Mutating an antibody Fv against a putative pre-16S rRNA nuclease

The starting design was an antibody Fv, modelled lying across two helices of a putative pre-16S rRNA nuclease from the Microgenomates group. The target sequence may represent just one domain of that protein. All structures and changes in binding were computed, not measured.

Target: MLLGIDYGLRNIGLAVSEGDFATPIGTVKVKNVKEALTAVSQIVSKWDISKIVVGVSEGKSKASALAFGTKLKSMLTLPLDYIDETLSSHEARTLRTKNRLEKDKEHAQAAAVILQRWLDSRSEI

Starting design: VH: EVQLVESGGGLVQPGGSLRLSCAASGFDFDLYTMHWVRQAPGKGLEWVAATGSAFNTKTYADSVKGRFTISADTSKNTAYLQMNSLRAEDTAVYYCAREDDEYSLELGYWGQGTLVTVSS VL: DIQMTQSPSSLSASVGDRVTITCRASQSIYELLAWYQQKPGKAPKLLIYSASSLQSGVPSRFSGSRSGTDFTLTISSLQPEDFATYYCQQYGGLRTFGQGTKVEIK

A model of the two together, with the target as the first chain:
Amino acid sequence: MLLGIDYGLRNIGLAVSEGDFATPIGTVKVKNVKEALTAVSQIVSKWDISKIVVGVSEGKSKASALAFGTKLKSMLTLPLDYIDETLSSHEARTLRTKNRLEKDKEHAQAAAVILQRWLDSRSEI
Amino acid sequence: EVQLVESGGGLVQPGGSLRLSCAASGFDFDLYTMHWVRQAPGKGLEWVAATGSAFNTKTYADSVKGRFTISADTSKNTAYLQMNSLRAEDTAVYYCAREDDEYSLELGYWGQGTLVTVSS
Amino acid sequence: DIQMTQSPSSLSASVGDRVTITCRASQSIYELLAWYQQKPGKAPKLLIYSASSLQSGVPSRFSGSRSGTDFTLTISSLQPEDFATYYCQQYGGLRTFGQGTKVEIK
Repeated sequence: MLLGIDYGLRNIGLAVSEGDFATPIGTVKVKNVKEALTAVSQIVSKWDISKIVVGVSEGKSKASALAFGTKLKSMLTLPLDYIDETLSSHEARTLRTKNRLEKDKEHAQAAAVILQRWLDSRSEI
Repeated sequence: EVQLVESGGGLVQPGGSLRLSCAASGFDFDLYTMHWVRQAPGKGLEWVAATGSAFNTKTYADSVKGRFTISADTSKNTAYLQMNSLRAEDTAVYYCAREDDEYSLELGYWGQGTLVTVSS
Repeated sequence: DIQMTQSPSSLSASVGDRVTITCRASQSIYELLAWYQQKPGKAPKLLIYSASSLQSGVPSRFSGSRSGTDFTLTISSLQPEDFATYYCQQYGGLRTFGQGTKVEIK
């Protein structure tokens, strides 16, 4: 099972795949990096994750996503790749009407877009 | 105010052992990765080891792997470097360092260093 | 294992000069690179993180840039207090420092 992550300082979007299609599984609210790492570790165990994909975008959030991925690699000893998510927020926004519950789902859907982009890049000739 | 104070350096014979301590204050020790970085006299910086106290994750440079053990005691806000099978090339000033913040990896805080001399 | 090649190993410059120091990574490390300044008998001081971000309290004459695996520290107008040794450090994998660049007065 593969795990896609949309990392934010307060919200972690999550998606999984068995190999072909990414499916959003939820958003976790976190107060700090320790809670984020703990939450991902629990998901890795629960879903028997064998590979992680973390989205990165330009700007201030790129550095924190890269640092999070590095800390996660140290903790879990799993393969971890990054994927450029510059357009992933745009793709997620085209799916939903805006409200508080739909806004919470945006992180999980962004994680699914991130993971799907990685899956699609793998299958190109 | 963040403070890091190394201690435990000194003179030791080749093949000997020494334990360094890094007493930390002014932050939540449990949230950060602690690092050891050394500098041989007249030489550049060399990263040695790191430990994330909350997750007990430990990483080492190849030059010390199997001889050095990094650890932490969160009840004492102290990181340790146990150095065994010491060699002349381990002679250096040993710095304790902390990440700039919990979301980053760069080393924003450094101690004063403690000198370890490995000599017959 | 990620190697850092820092150049030059030393340079001589005058106050007011523009100084450029480079580090090259053996593989992609994204922006996961820092620059440190060290004066004799002192611990290193963080100048630049994430390749180009200026640490709080560091003068704006210091800047960092990235082009692929090439990283540059620039001091736009060298001051008397800038005579020191400078190190890059990658943190894309384990930690690796460059060999250092000693900046000396001409």

Binder residues carry H: for the heavy chain or L: for the light chain, and target residues have no prefix. Numbering is sequential along each chain, not by an antibody scheme.

The heavy chain's CDR-H1 and CDR-H2 gathered around K34 and L37 on one target helix, with CDR-H2 also reaching S74 and M75 on the other. CDR-H3 spanned both, from V33 to K71, and touched the loop residue L9. The light chain's CDR-L1 covered K62, L66 and the strand residue Y82. Each trial was made on the best design so far, called the template, and compared with it.

1. The mutation L:Y30F removed the hydroxyl from a CDR-L1 tyrosine that lay against L66 and Y82. It was predicted to impair binding. The complex could not be modelled with confidence, and since the hydroxyl had no identified partner, the contacts did not explain the loss.

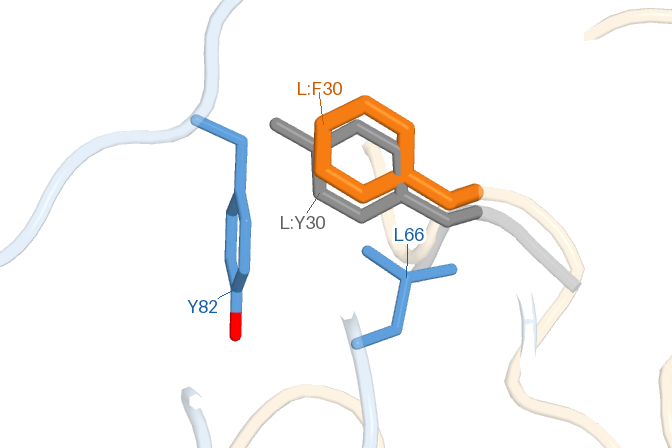
L:Y30F is shown near L66 and Y82, with the old side chain gray, the new one orange and target residues blue. Throughout, dashed lines are the polar contacts of just the one model drawn; the text counts only contacts that most of the models share.

2. In CDR-L3, L:G92E put an acidic side chain where glycine had only grazed T70 and K73. The result was a predicted loss, and the starting design remained the template. No reliable placement emerged, so there was no telling whether the glutamate reached the lysine.

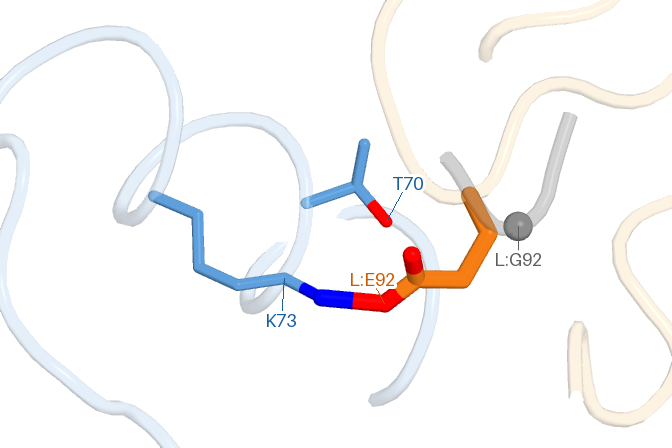
L:G92E is shown with T70 and K73.

3. This trial paired H:F55L with H:Y103F. H:F55, in CDR-H2, had rested on K34, L37 and M75, while H:Y103, in CDR-H3, had contacted L9, N32 and V33 and hydrogen-bonded to R10. Together they were predicted to destabilize the complex. The leucine no longer reached K34, and the new phenylalanine lost N32 and the bond to R10. Either trimming could have been responsible.

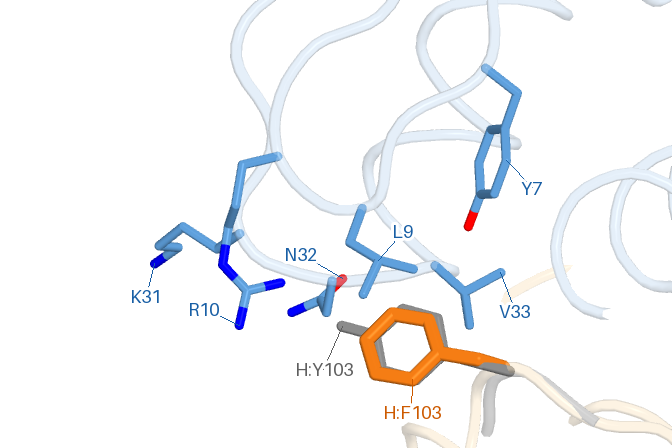
H:Y103F is shown among L9, R10, N32 and V33.

4. H:T57H replaced a CDR-H2 threonine that sat against S74, near the end of its helix. The mutation was expected to reduce affinity. The model gave no trustworthy position for the larger histidine, leaving the cause open.

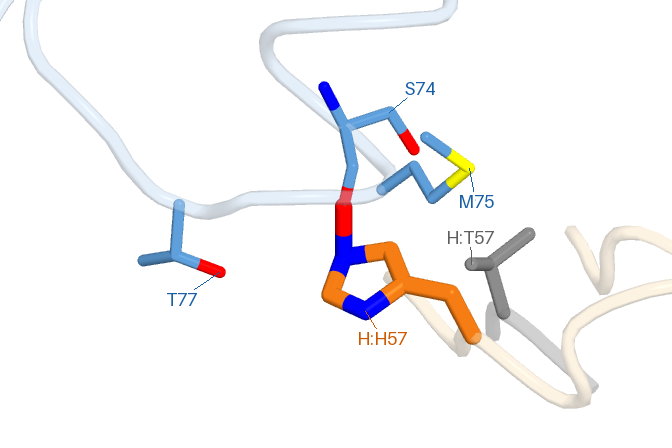
H:T57H is shown beside S74, M75 and T77.

5. H:S104G in CDR-H3 came with L:S50D in CDR-L2. The heavy-chain serine had made a backbone hydrogen bond to K71, and the light-chain serine had just brushed A63. The pair was predicted to be severely damaging, with no dependable binding geometry. Glycine may have loosened the loop, or aspartate may have brought an unpartnered charge against the helix.

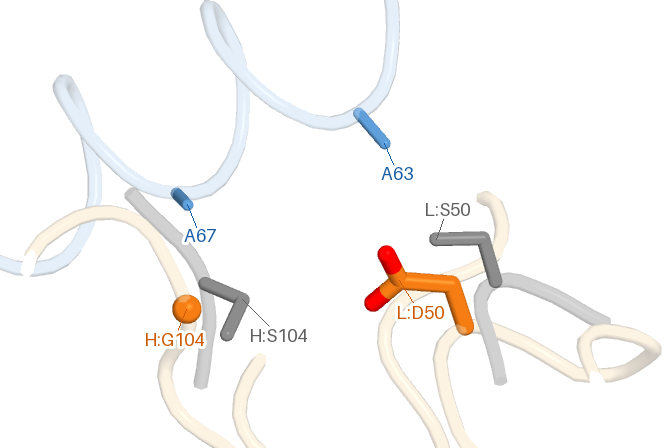
H:S104G and L:S50D are shown with A63 and A67.

6. H:E102G and H:Y103R changed neighbors in CDR-H3. The glutamate had leaned on V33 and bonded to K71 through its backbone, and the tyrosine had met L9, R10, N32 and V33. A large predicted loss followed, and the Fv could not be placed reliably. Removing an acid and adding a base plausibly suited this lysine-rich surface poorly, though lost packing could also have contributed.

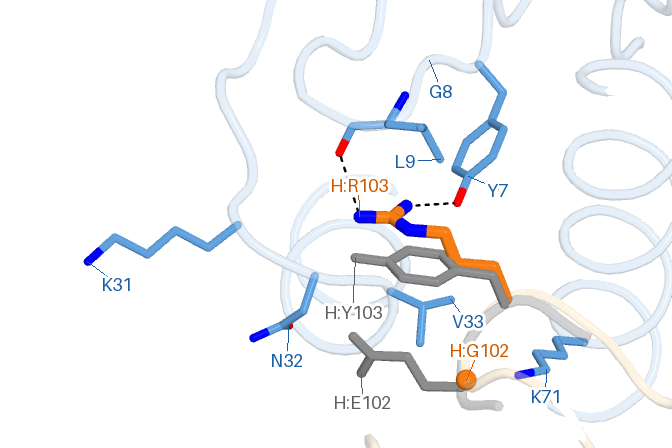
H:E102G and H:Y103R are shown near L9, N32, V33 and K71.

7. H:G52F added an aromatic ring in CDR-H2, where glycine had made no lasting contact with the target. It was predicted to improve binding, and this design became the template. The ring settled on L37, and H:E102 gained a hydrogen bond to the backbone of V33. The phenylalanine probably filled vacant space beside a hydrophobic side chain, shielding it from water.

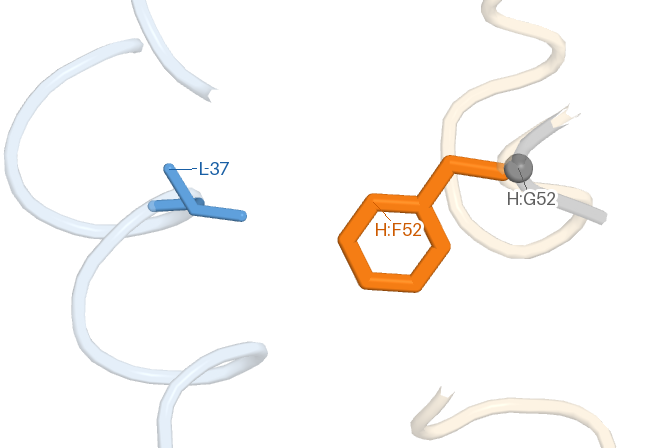
H:G52F is shown next to L37.

8. H:D30E lengthened a CDR-H1 acid that formed a salt bridge with K34, and H:Y103P replaced the tyrosine lying on L9, N32 and V33. The combination was predicted to impair binding. The salt bridge survived, but proline contacted L9 and S64, giving up N32 and V33, and H:E102 lost its backbone bond to K71. That made a reshaped CDR-H3 the likelier cause, although neither mutation was tested alone.

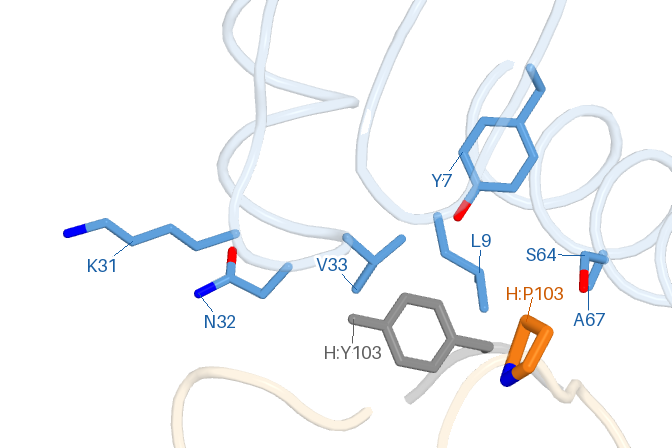
H:Y103P is shown with L9, N32, V33 and S64.

9. H:T33P altered a CDR-H1 residue with no regular target partner, and H:L105I altered the CDR-H3 leucine seated on A67, T70 and K71. These were predicted to be tolerated, without benefit, and were not kept. Isoleucine covered the same patch, and proline skimmed K71. L:Y91 gained a backbone hydrogen bond to T70, while H:E102 lost its own to K71 and H:Y103 left N32, so the changes may have cancelled out.

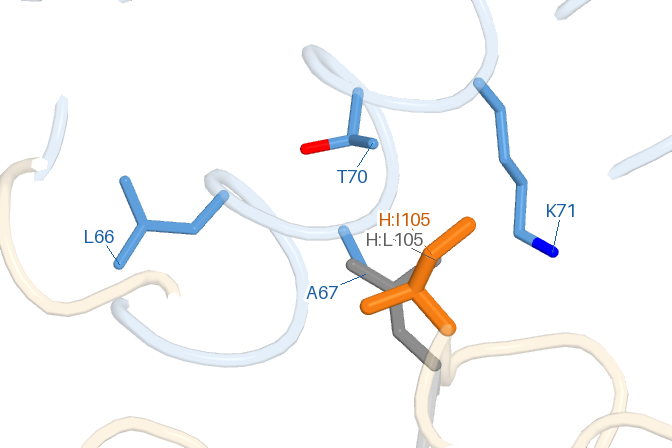
H:L105I is shown against A67, T70 and K71.

10. H:F52D exchanged the ring on L37 for a short, charged side chain. This was predicted to destabilize the complex. Aspartate found no stable partner, and the bond from H:E102 to V33 disappeared. Both features gained with phenylalanine were thus undone, supporting the inference that this position needed hydrophobic bulk.

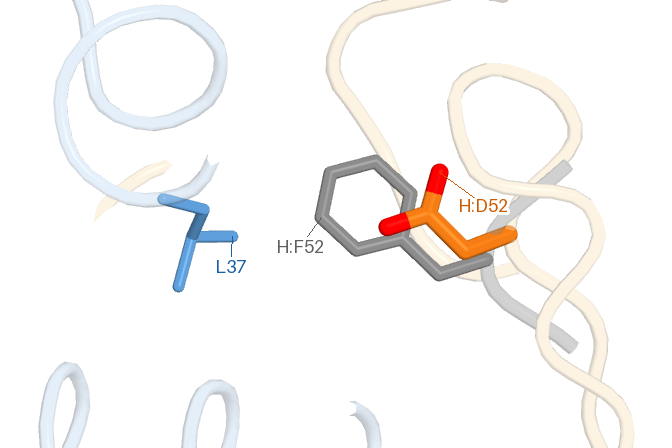
H:F52D is shown next to L37.

11. L:L32S shrank a CDR-L1 leucine that packed against L66. Predicted binding was essentially unchanged, and the template stayed. Serine made only glancing contact with L66, and H:F55 lost a contact with T38. The leucine apparently contributed little, perhaps because L:Y30 also covered L66.

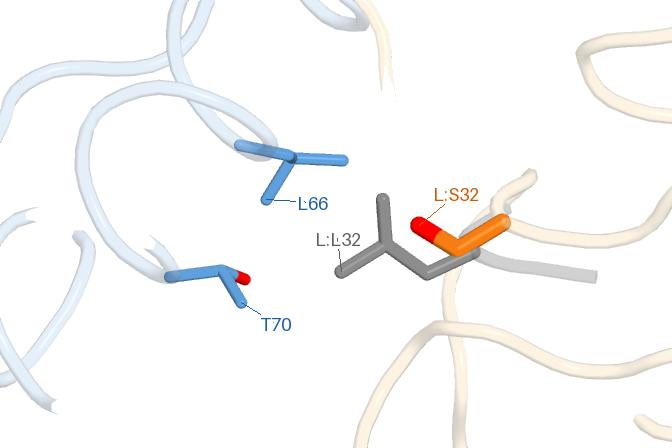
L:L32S is shown with L66 and T70.

12. H:A54P changed a CDR-H2 alanine resting on K34. With it came H:E102F, at the glutamate that touched N32 and V33 and hydrogen-bonded to V33 and K71. The pair was expected to reduce affinity. Both new residues kept the old packing partners, and the K71 bond held, but phenylalanine lacked the bond to V33. H:F55 also slipped off K34 and H:Y103 off V33, suggesting that both loops fitted less closely.

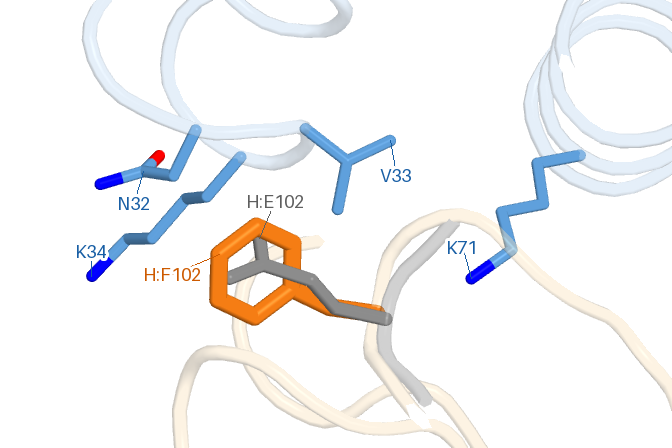
H:E102F is shown among N32, V33, K34 and K71.

13. H:A54Y enlarged that same alanine on K34, and L:E31Y replaced the CDR-L1 glutamate that lay against K62 in a salt bridge. They were predicted to impair binding sharply. The tyrosines still touched their respective lysines, but the salt bridge was gone, as was the bond from H:E102 to V33. L:Y30 picked up V56, and the framework residue L:R66 no longer sat near the like charge of K62, yet this evidently did not compensate. The missing ion pair or crowding at H:54 could account for the loss.

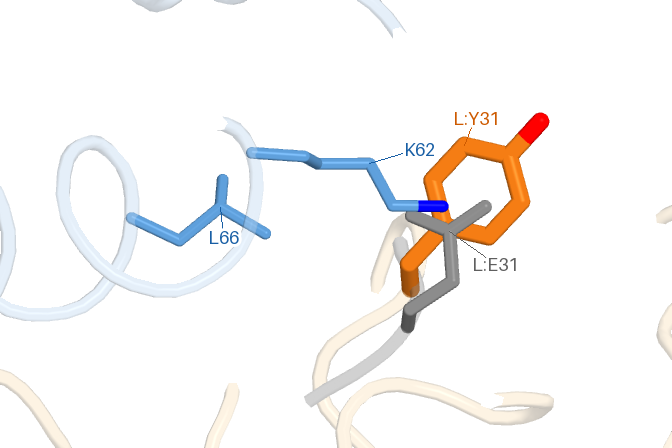
L:E31Y is shown with K62 and L66.

14. H:F52W enlarged the ring on L37, and L:G92Y replaced the glycine at the edge of T70 and K73. The predicted effect was neutral, so neither was retained. Tryptophan reached K34 and K71 as well as L37, while tyrosine lightly touched T70, K73 and Y82. H:E102 lost its hydrogen bonds to V33 and K71, which may have offset the broader packing.

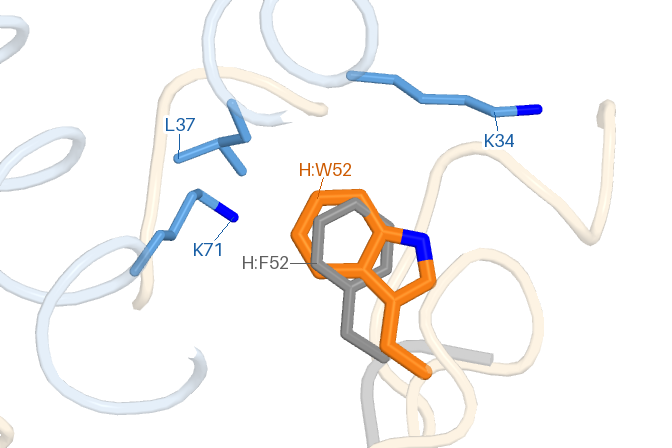
H:F52W is shown with K34, L37 and K71.

15. H:F52Y added a hydroxyl to the ring on L37, and H:T57H returned, replacing a threonine that in this template lay on M75. The pair was predicted to be advantageous and was carried forward. Tyrosine stayed on L37, and histidine kept M75 while adding a hydrogen bond to S74, although H:E102 lost its packing on V33 and H:Y103 on N32. Histidine alone had brought a predicted loss in trial 4, when H:52 was glycine. An aromatic neighbor may have helped position it here, but the two contributions could not be separated.

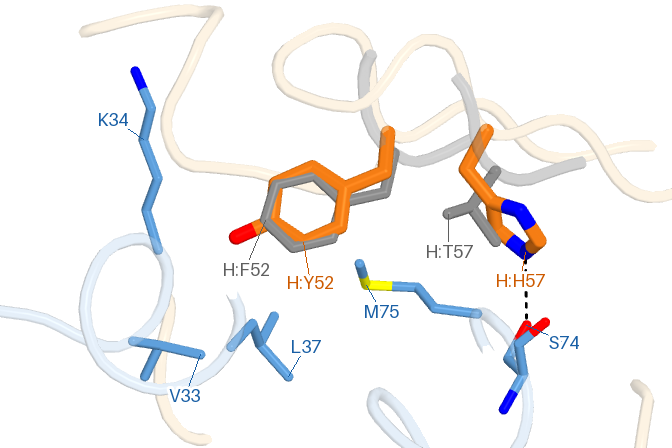
H:F52Y and H:T57H are shown with L37, S74 and M75.

16. L:G92E was tried again, now with L:G93N. Of these CDR-L3 glycines, the first had faintly touched T70 and the second had no consistent target contact. Together the mutations were expected to enhance affinity, giving a new template. Glutamate formed a salt bridge with K73, while asparagine stayed clear of the target. The ion pair was a plausible reason, but L:G92E alone had been a predicted loss in trial 2. It may have needed the asparagine to shape the loop, or the remodelled CDR-H2 to steady the Fv.

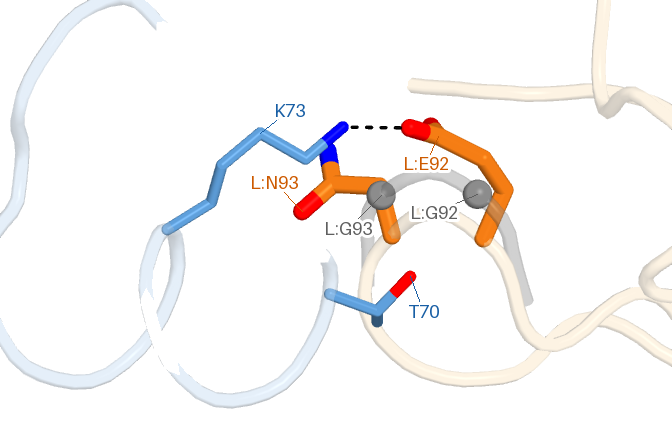
L:G92E and L:G93N are shown with T70 and K73.

17. H:D30R reversed the charge of the aspartate paired with K34, and L:L32F enlarged the leucine on L66. They were predicted to destabilize the complex greatly, and the template was kept. No credible arrangement of the complex emerged. Repulsion between arginine and K34 was a reasonable suspect, though the phenylalanine might also have crowded the helix.

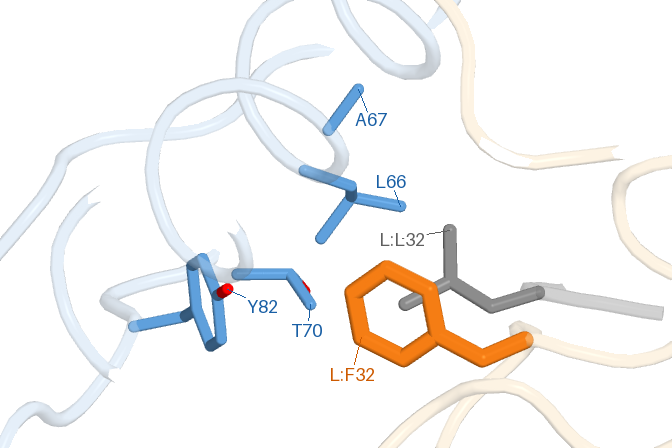
L:L32F is shown near L66, A67, T70 and Y82.

The best design overall came from trial 16 and differed from the start by H:G52Y, H:T57H, L:G92E and L:G93N. It was predicted to bind far better than the starting design, with moderate confidence in the modelled interface.

Final design: VH: EVQLVESGGGLVQPGGSLRLSCAASGFDFDLYTMHWVRQAPGKGLEWVAATYSAFNHKTYADSVKGRFTISADTSKNTAYLQMNSLRAEDTAVYYCAREDDEYSLELGYWGQGTLVTVSS VL: DIQMTQSPSSLSASVGDRVTITCRASQSIYELLAWYQQKPGKAPKLLIYSASSLQSGVPSRFSGSRSGTDFTLTISSLQPEDFATYYCQQYENLRTFGQGTKVEIK

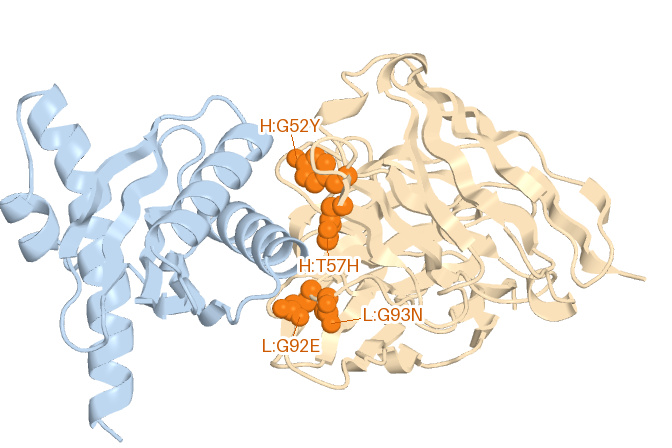
The final complex is shown with the target pale blue, the binder pale orange and side chains that differ from the start as orange spheres.

For this target, the predictions favored acidic side chains facing the helical lysines: H:D30 at K34, H:E99 at K71, L:E31 at K62 and L:E92 at K73. They also favored hydrophobic cover between those charges. The clearest case was an aromatic ring at H:52 on L37, since phenylalanine there was a predicted gain on its own. H:F55 on K34, L37 and M75, H:Y103 on L9 and V33, an aliphatic residue at H:105 and L:Y30 on L66 and Y82 completed that cover. H:E102 and H:S104 held CDR-H3 to the target through hydrogen bonds. Histidine at H:57 and glutamate at L:92 were favored only alongside other mutations, while L:32 tolerated a small side chain.

The predictions argued against aspartate at H:52 and against removing the hydroxyl of L:Y30. Less directly, because these mutations came in pairs, they disfavored losing or reversing the acids near the lysines, replacing the small H:A54, and putting glycine, proline or arginine into the stretch from H:102 to H:104.